# Mutating a minibinder against an HTH cro/C1-type domain

The target is an HTH cro/C1-type domain-containing protein from Bacillota.

Target sequence: MDNLTTIVREEIARQYRSVRQFAFAVGVPLSTINSALHNGVGGSSFDTVMKICKLLGIKAMADDAAFYLTDDTEKLLTQYAQLDDFGRHTVASVLQVETERCAKLKNID

Starting binder sequence: SNDYDLTVVIKFLIWFARHNNNKGEIIKALEFVIRAAREEGDDEVAEVFEELKRVVEGGDYSKREVIDEIREVLRRRQ

Predicted starting complex, target first:
Amino acid sequence: MDNLTTIVREEIARQYRSVRQFAFAVGVPLSTINSALHNGVGGSSFDTVMKICKLLGIKAMADDAAFYLTDDTEKLLTQYAQLDDFGRHTVASVLQVETERCAKLKNID
Amino acid sequence: SNDYDLTVVIKFLIWFARHNNNKGEIIKALEFVIRAAREEGDDEVAEVFEELKRVVEGGDYSKREVIDEIREVLRRRQ
Repeated sequence: MDNLTTIVREEIARQYRSVRQFAFAVGVPLSTINSALHNGVGGSSFDTVMKICKLLGIKAMADDAAFYLTDDTEKLLTQYAQLDDFGRHTVASVLQVETERCAKLKNID
Repeated sequence: SNDYDLTVVIKFLIWFARHNNNKGEIIKALEFVIRAAREEGDDEVAEVFEELKRVVEGGDYSKREVIDEIREVLRRRQ
């Protein structure tokens, strides 16, 4: 499963009460959204991919889609930019610890 | 309006070209990007994608060549 489809699934769950409500907001049949979430959004028309990403606030930040901004991620970056050096160090330390904890749960590394 | 800028749309196009092998859908995606470029007033970029669209329509192309051409457009915009 590609990273964009994973992020799309997560953002739908975060922002909408149901996939059906999301499909209504996009303006496409529910079956179209279900197929995209199951098979990967890349199998959809480009117009549909762009509508999905715009509604969810997802921006491609690299040409190979290695990094995406969401509204939550943009907020985090904005808050981080406001920190002094001490605050940034504290956040980086906690992030490293939590990243390692999550990697052990997924057996990544 | 408050739509994505052309650079973001082109990045999504690169992703799309890697994840969709349907020639017709790639052509439609190129048409989408051409319209976005025209709406932004970037006729030079629009013409590059028009030429790329014609190459794809002709059927004698590699996915790598298409993606490399799209990346060159991004490089010029930076």

All structures and effects on binding described here are computed predictions, untested by experiment.

## Trial 1: Tyr4→Lys + Phe12→Trp

Scoring of Tyr4→Lys + Phe12→Trp placed its predicted binding far below that of the starting design, which remained the parent. Tyr4, in the binder's opening loop, had rested against target Met50, Cys53 and Lys54 and hydrogen-bonded to the nearby backbone. Lysine made no lasting contact. On binder helix 1, Trp12 kept most of phenylalanine's largely hydrophobic surroundings, but neighboring Lys11 lost its hold on target Met61. Losing the tyrosine probably mattered, although the larger ring at position 12 may have contributed.

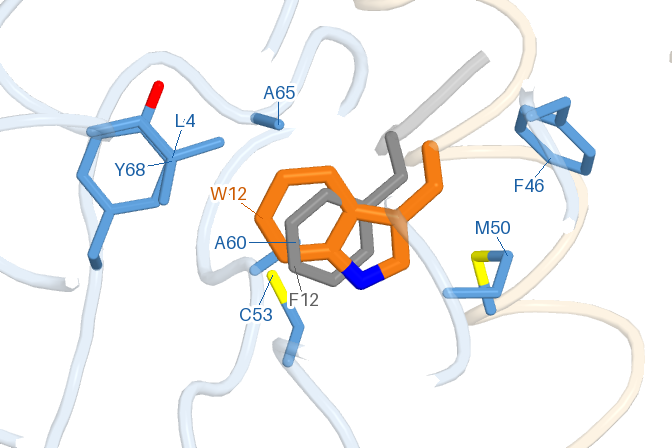
Phe12→Trp, with the old side chain in gray, the new one in orange, and target residues including Phe46, Met50 and Ala60 in blue. The close-ups each come from a single predicted structure, whose polar contacts are dashed; the text goes by what most predictions agree on, which may be fewer bonds.

## Trial 2: Val33→Leu + Leu74→Ala

Put simply, Val33→Leu + Leu74→Ala was predicted to make the binder stick far less tightly, and the parent was kept. Val33 on binder helix 2 had only grazed target Phe46, while Leu74 on helix 4 lay against target Asp63. The variant could not be placed reliably on the target, so its contacts could not explain the drop.

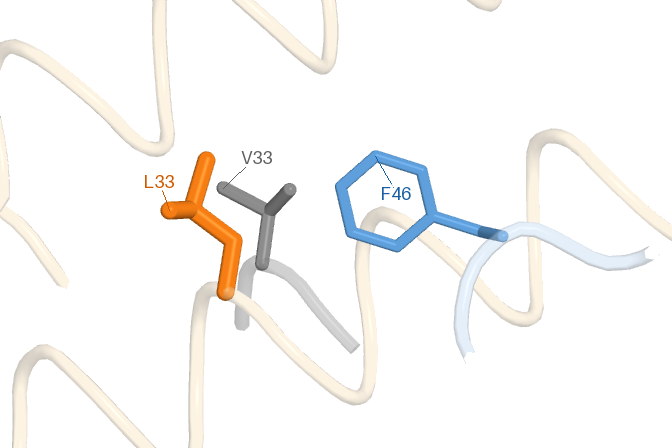
Val33→Leu, shown with target Phe46.

## Trial 3: Asn20→Gln + Ala29→Gly

Checked in silico, Asn20→Gln + Ala29→Gly looked like a severe downgrade and was discarded. Binder loop residue Asn20 had hydrogen-bonded to the backbone of target Gly42, and Ala29 on helix 2 had touched target Phe46. No dependable complex emerged for the variant. Glutamine's extra length could misplace the amide, and glycine both removes a methyl group and tends to loosen helices, so either might have been responsible.

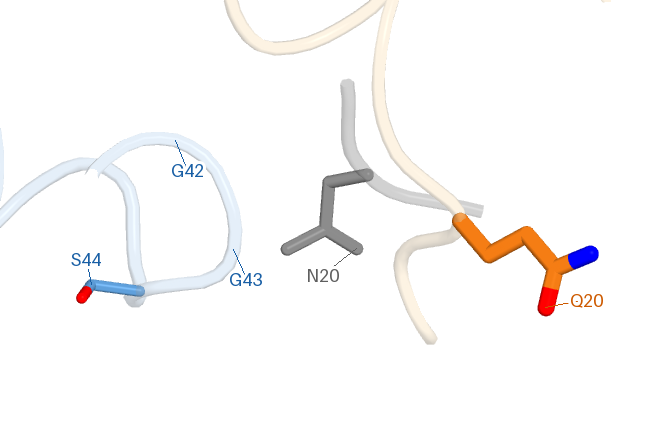
Asn20→Gln, shown with target Gly42, Gly43 and Ser44.

## Trial 4: Leu74→Tyr

The Leu74→Tyr variant's affinity was estimated to be close to that of the parent, which stayed in place. Tyrosine gave up leucine's contact with target Asp63. Binder Lys11 also parted from target Met61, and binder Phe12 from target Leu4. These losses cost little, suggesting that the packing at position 74 was dispensable.

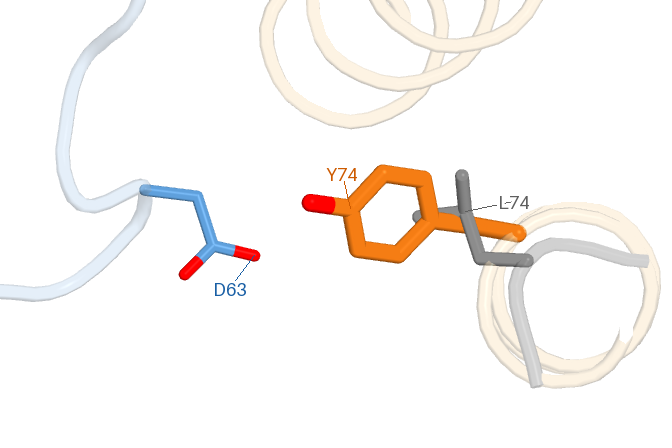
Leu74→Tyr, shown with target Asp63.

## Trial 5: Lys11→His

Modeling of Lys11→His against the target placed it above the parent. On binder helix 1, lysine had lain along target Ala60, Met61 and Ala62, hydrogen-bonding to the Met61 backbone. Histidine kept those neighbors, reached target Asp63 and moved the hydrogen bond to the Ala62 backbone. Elsewhere, binder Tyr4, Val9 and Val33 gained contacts with target Ile58, Met50 and Phe46, respectively, while binder Phe12 lost target Tyr68. The compact ring may have let the helix settle more snugly against this target loop. The His11 design became the parent.

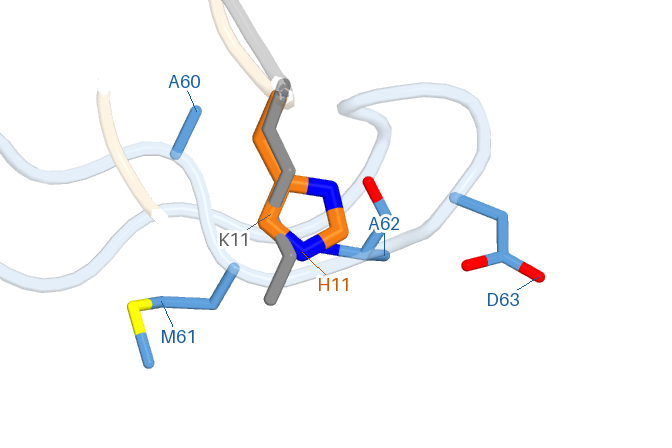
Lys11→His, shown with target Ala60, Met61, Ala62 and Asp63.

## Trial 6: Leu13→Gln + Glu25→Gly

Leu13→Gln + Glu25→Gly was expected to make the binder hold the target less tightly, and was not carried forward. Gln13 on helix 1 still touched target Phe46, but offered that ring a polar side chain in place of a hydrocarbon. Gly25 on helix 2 lost glutamate's contact with target Ser45. Binder Val33 also left Phe46, and binder Asn20 lost a hydrogen bond to the backbone of target Ser44. Poorer coverage of this patch was a plausible cause, with neither mutation tested alone.

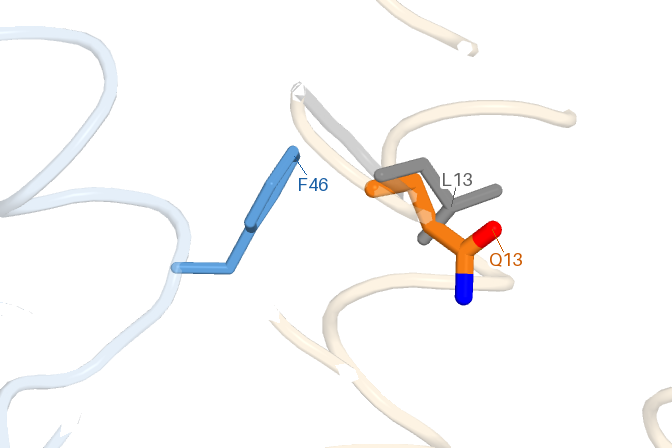
Leu13→Gln, shown with target Phe46.

## Trial 7: Phe32→Tyr + Val33→Ala

In silico, Phe32→Tyr + Val33→Ala looked like a wash, leaving the parent unchanged. On binder helix 2, Tyr32 stayed against target Phe46 and Met50, lost touch with Asp47 and added a hydrogen bond to Lys54. The shorter Ala33 no longer reached Phe46, and binder Val9 and Leu13 lost hydrophobic contacts too. The new bond and the thinner packing may have offset each other.

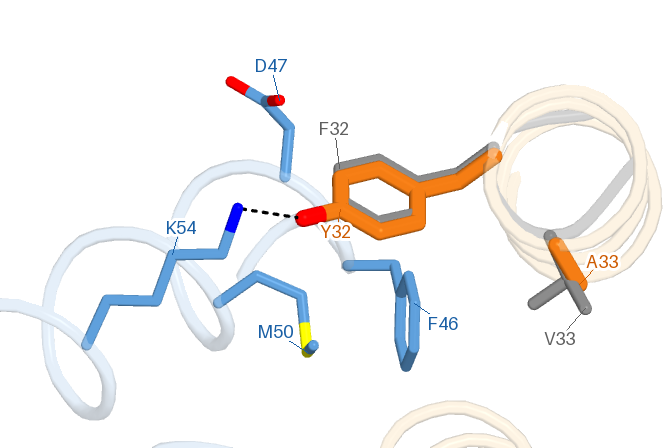
Phe32→Tyr + Val33→Ala, shown with target Phe46, Asp47, Met50 and Lys54.

## Trial 8: Asn20→Phe

The Asn20→Phe variant's affinity was estimated to be far lower than the parent's, and it was dropped. Asparagine had hydrogen-bonded to the backbone of target Gly42 and Ser44, whereas the variant had no trustworthy binding arrangement. Exposed backbone suits a polar partner, so a bulky ring unable to form those bonds was probably a poor match.

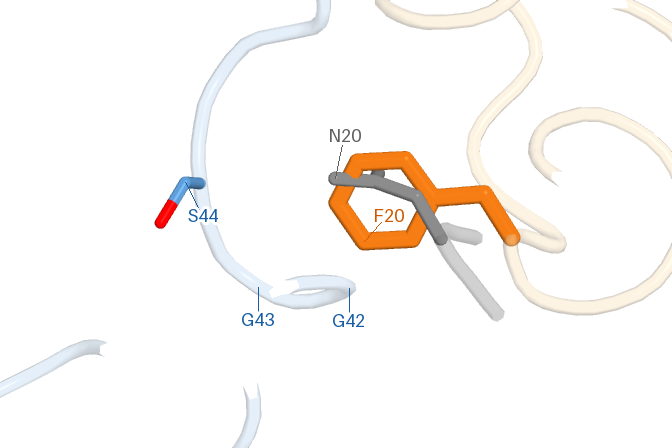
Asn20→Phe, shown with target Gly42, Gly43 and Ser44.

## Trial 9: Phe16→Trp + Phe32→Tyr

Scoring of Phe16→Trp + Phe32→Tyr put its predicted binding above the parent's. On binder helix 1, Phe16 had contacted target Ser45, Phe46 and Val49. Tryptophan traded Val49 for Gly42 and hydrogen-bonded to the backbone of target Ser44, as its ring NH allows. Tyr32 again bonded to target Lys54, this time keeping Asp47 as a neighbor, and binder His19 gained a contact with Gly42.

Binder His11 and Asn20 gave up hydrogen bonds to target Ala62 and Ser44, respectively, and binder Glu25 left Ser45. Aromatic rings bearing polar groups seemed to suit the edges of the hydrophobic patch, though neither mutation could be credited alone. Both passed into the new parent.

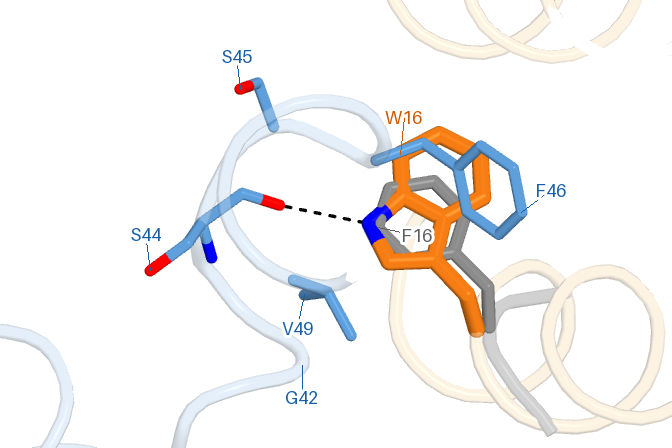
Phe16→Trp, shown with target Gly42, Ser44, Ser45, Phe46 and Val49.

## Trial 10: His19→Met

Put simply, His19→Met was predicted to leave the binder sticking much as before, so the parent stood. Histidine, at the end of helix 1, had leaned on target Gly42, which methionine only brushed. That contact apparently contributed little.

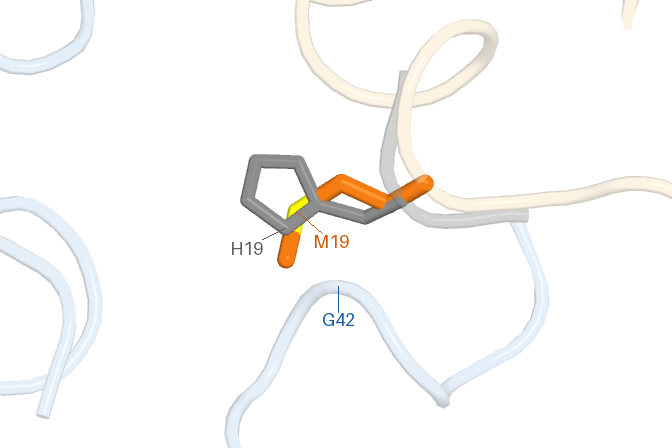
His19→Met, shown with target Gly42.

## Trial 11: Tyr4→Lys + Tyr32→Asn

Checked computationally, Tyr4→Lys + Tyr32→Asn looked like a downgrade and was set aside. Lys4 again lost all of tyrosine's packing, along with its hydrogen bonds to the backbone of target Cys53, Lys54 and Ile58. Asn32 still touched target Phe46 and bonded to Asp47 instead of Lys54, but no longer covered Met50. Both removed rings had lain on that methionine, and a new polar bond probably could not replace them.

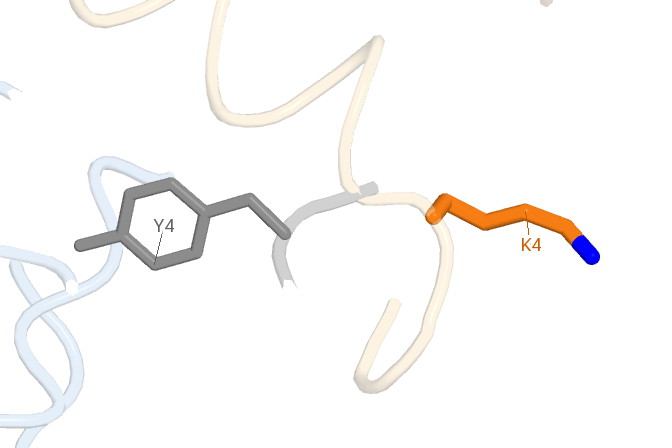
Tyr4→Lys, with the old binder laid onto the new pose and no target residue close enough to be drawn.

## Trial 12: His11→Arg + Trp16→His

The affinity of the His11→Arg + Trp16→His variant was estimated to be near that of the parent, which was retained. Arg11 preserved the hydrogen bond that histidine now made to the backbone of target Ala60, but lost Asp63. His16 kept the bond to target Ser44 and the packing against Ser45 and Phe46. It lost target Gly42, as did binder His19, while binder Glu25 regained Ser45. Preserving the backbone bonds may explain why so little changed.

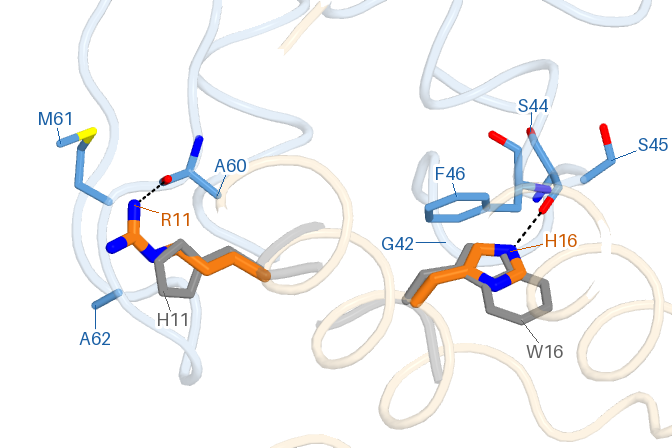
His11→Arg + Trp16→His, shown with target residues including Ser44, Phe46, Ala60 and Ala62.

## Trial 13: Val8→Glu + His11→Arg

Modeling placed Val8→Glu + His11→Arg above the parent. Val8 on binder helix 1 had simply rested against Lys59 on a target strand. Glutamate kept that contact and added a salt bridge to the lysine and a hydrogen bond to the backbone of target Ala60. Arg11 touched target Ala60 and Ala62 without histidine's hydrogen bond. Binder Phe12 and Trp15 reached target Phe67, though Phe12 lost Leu4, and binder Asn20 recovered its bond to target Ser44.

Charge pairing with Lys59 was an appealing explanation, but Glu8 was never tried without Arg11. The double mutant became the parent.

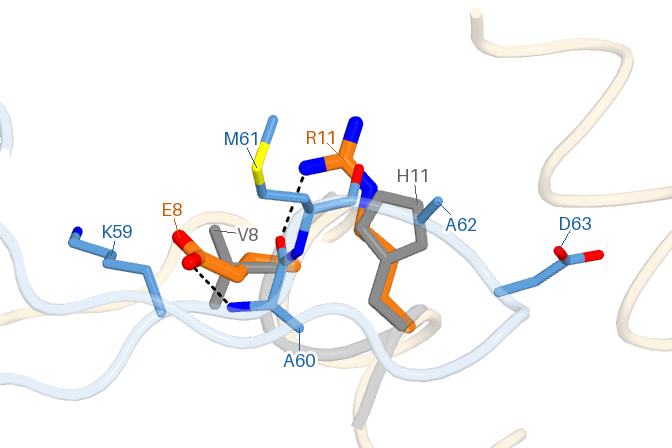
Val8→Glu + His11→Arg, shown with target Lys59 through Asp63.

## Trial 14: Asp3→Asn + Tyr4→Trp

Asp3→Asn + Tyr4→Trp was predicted to loosen the binder's grip, and the parent was kept. In the binder's opening loop, neutral Asn3 lost aspartate's salt bridge to target Lys54. Trp4 spread onto target Ile58 and Lys59 but lacked tyrosine's hydrogen bonds to the backbone. A new salt bridge between binder Arg18 and target Asp64 did not make up the difference. The loop's polar interactions seemed to be worth more than a broader ring.

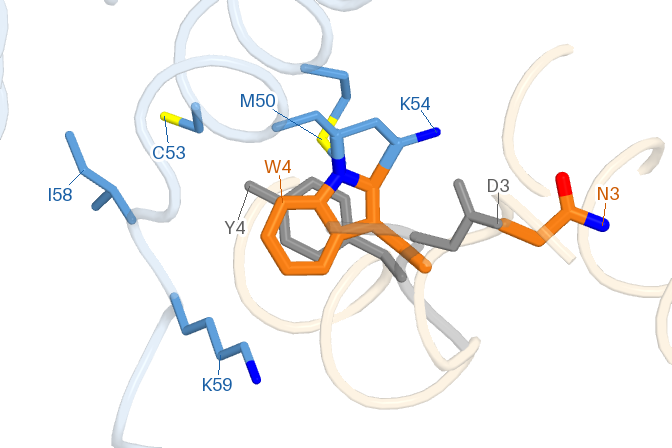
Asp3→Asn + Tyr4→Trp, shown with target Met50, Cys53, Lys54, Ile58 and Lys59.

## Trial 15: Asn20→Arg

In silico, Asn20→Arg looked like a step down and was not adopted. Arginine touched target Gly43 and bonded to its backbone, replacing asparagine's bonds to Gly42 and Ser44. Binder Trp16 also lost its packing and hydrogen bond with Gly42. The long side chain could still engage backbone, but apparently fitted this turn less well than the short amide.

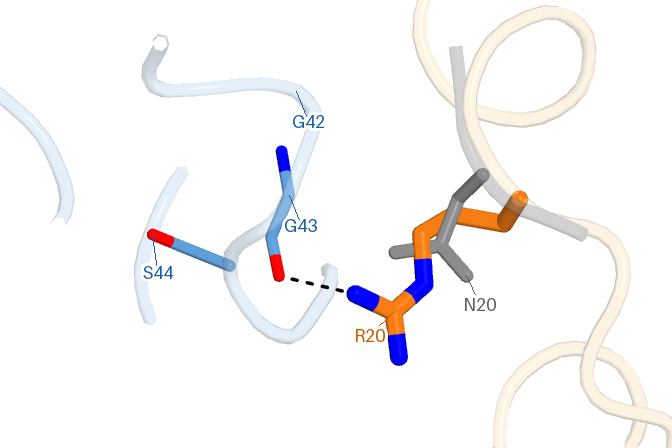
Asn20→Arg, shown with target Gly42, Gly43 and Ser44.

## Trial 16: Glu25→Ala + Ala29→Trp

The Glu25→Ala + Ala29→Trp variant's affinity was estimated to be far below that of the parent, which was kept. On binder helix 2, Glu25 had met target Ser45 and Ala29 had sat against target Phe46. Modeling gave no credible complex for the variant. Tryptophan may have crowded Phe46 in a space suited to a methyl group, although the loss of Glu25 could also have mattered.

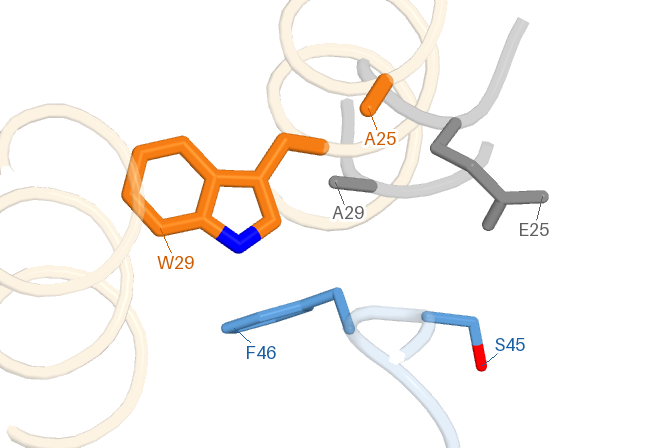
Glu25→Ala + Ala29→Trp, shown with target Ser45 and Phe46.

## The final design and what the target wants

The best design came from trial 13 and was predicted to bind far better than the start. Its net mutations were Val8→Glu + Lys11→Arg + Phe16→Trp + Phe32→Tyr.

Final binder sequence: SNDYDLTEVIRFLIWWARHNNNKGEIIKALEYVIRAAREEGDDEVAEVFEELKRVVEGGDYSKREVIDEIREVLRRRQ

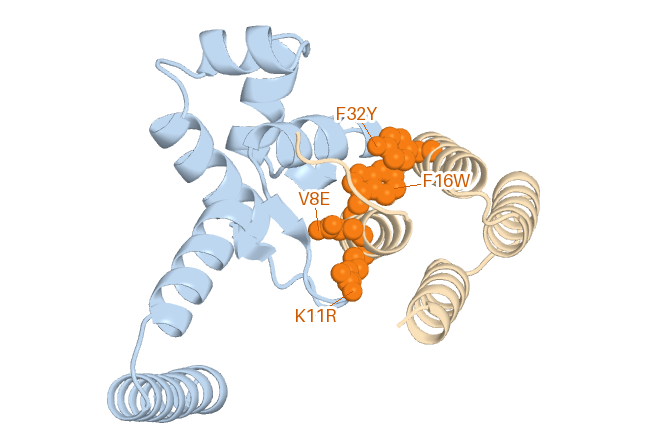
The final complex, with the target in pale blue, the binder in pale orange and the side chains that differ from the start as orange spheres.

The predictions favor a binder that covers target Phe46 and Met50 with hydrophobic side chains. Binder Phe12, Trp16 and Tyr32 supplied rings there, Val9, Leu13 and a small Ala29 filled in around Phe46, and Trp15 extended the interface toward target Val41 and Phe67.

Around that patch, they favor side chains that hydrogen-bond to target backbone: tyrosine at binder position 4, a ring with an NH at 16 and a short asparagine at 20. Acidic residues at binder positions 3 and 8 complemented target Lys54 and Lys59. Histidine and arginine both served at position 11, while single substitutions at 19 and 74 made little difference.

The predictions argue most directly against bulky or long replacements for Asn20. With less certainty, because the mutations came in pairs, they also disfavor replacing Tyr4, putting polar amides at binder positions 13 or 32, and trimming Glu25 or changing the size of Ala29.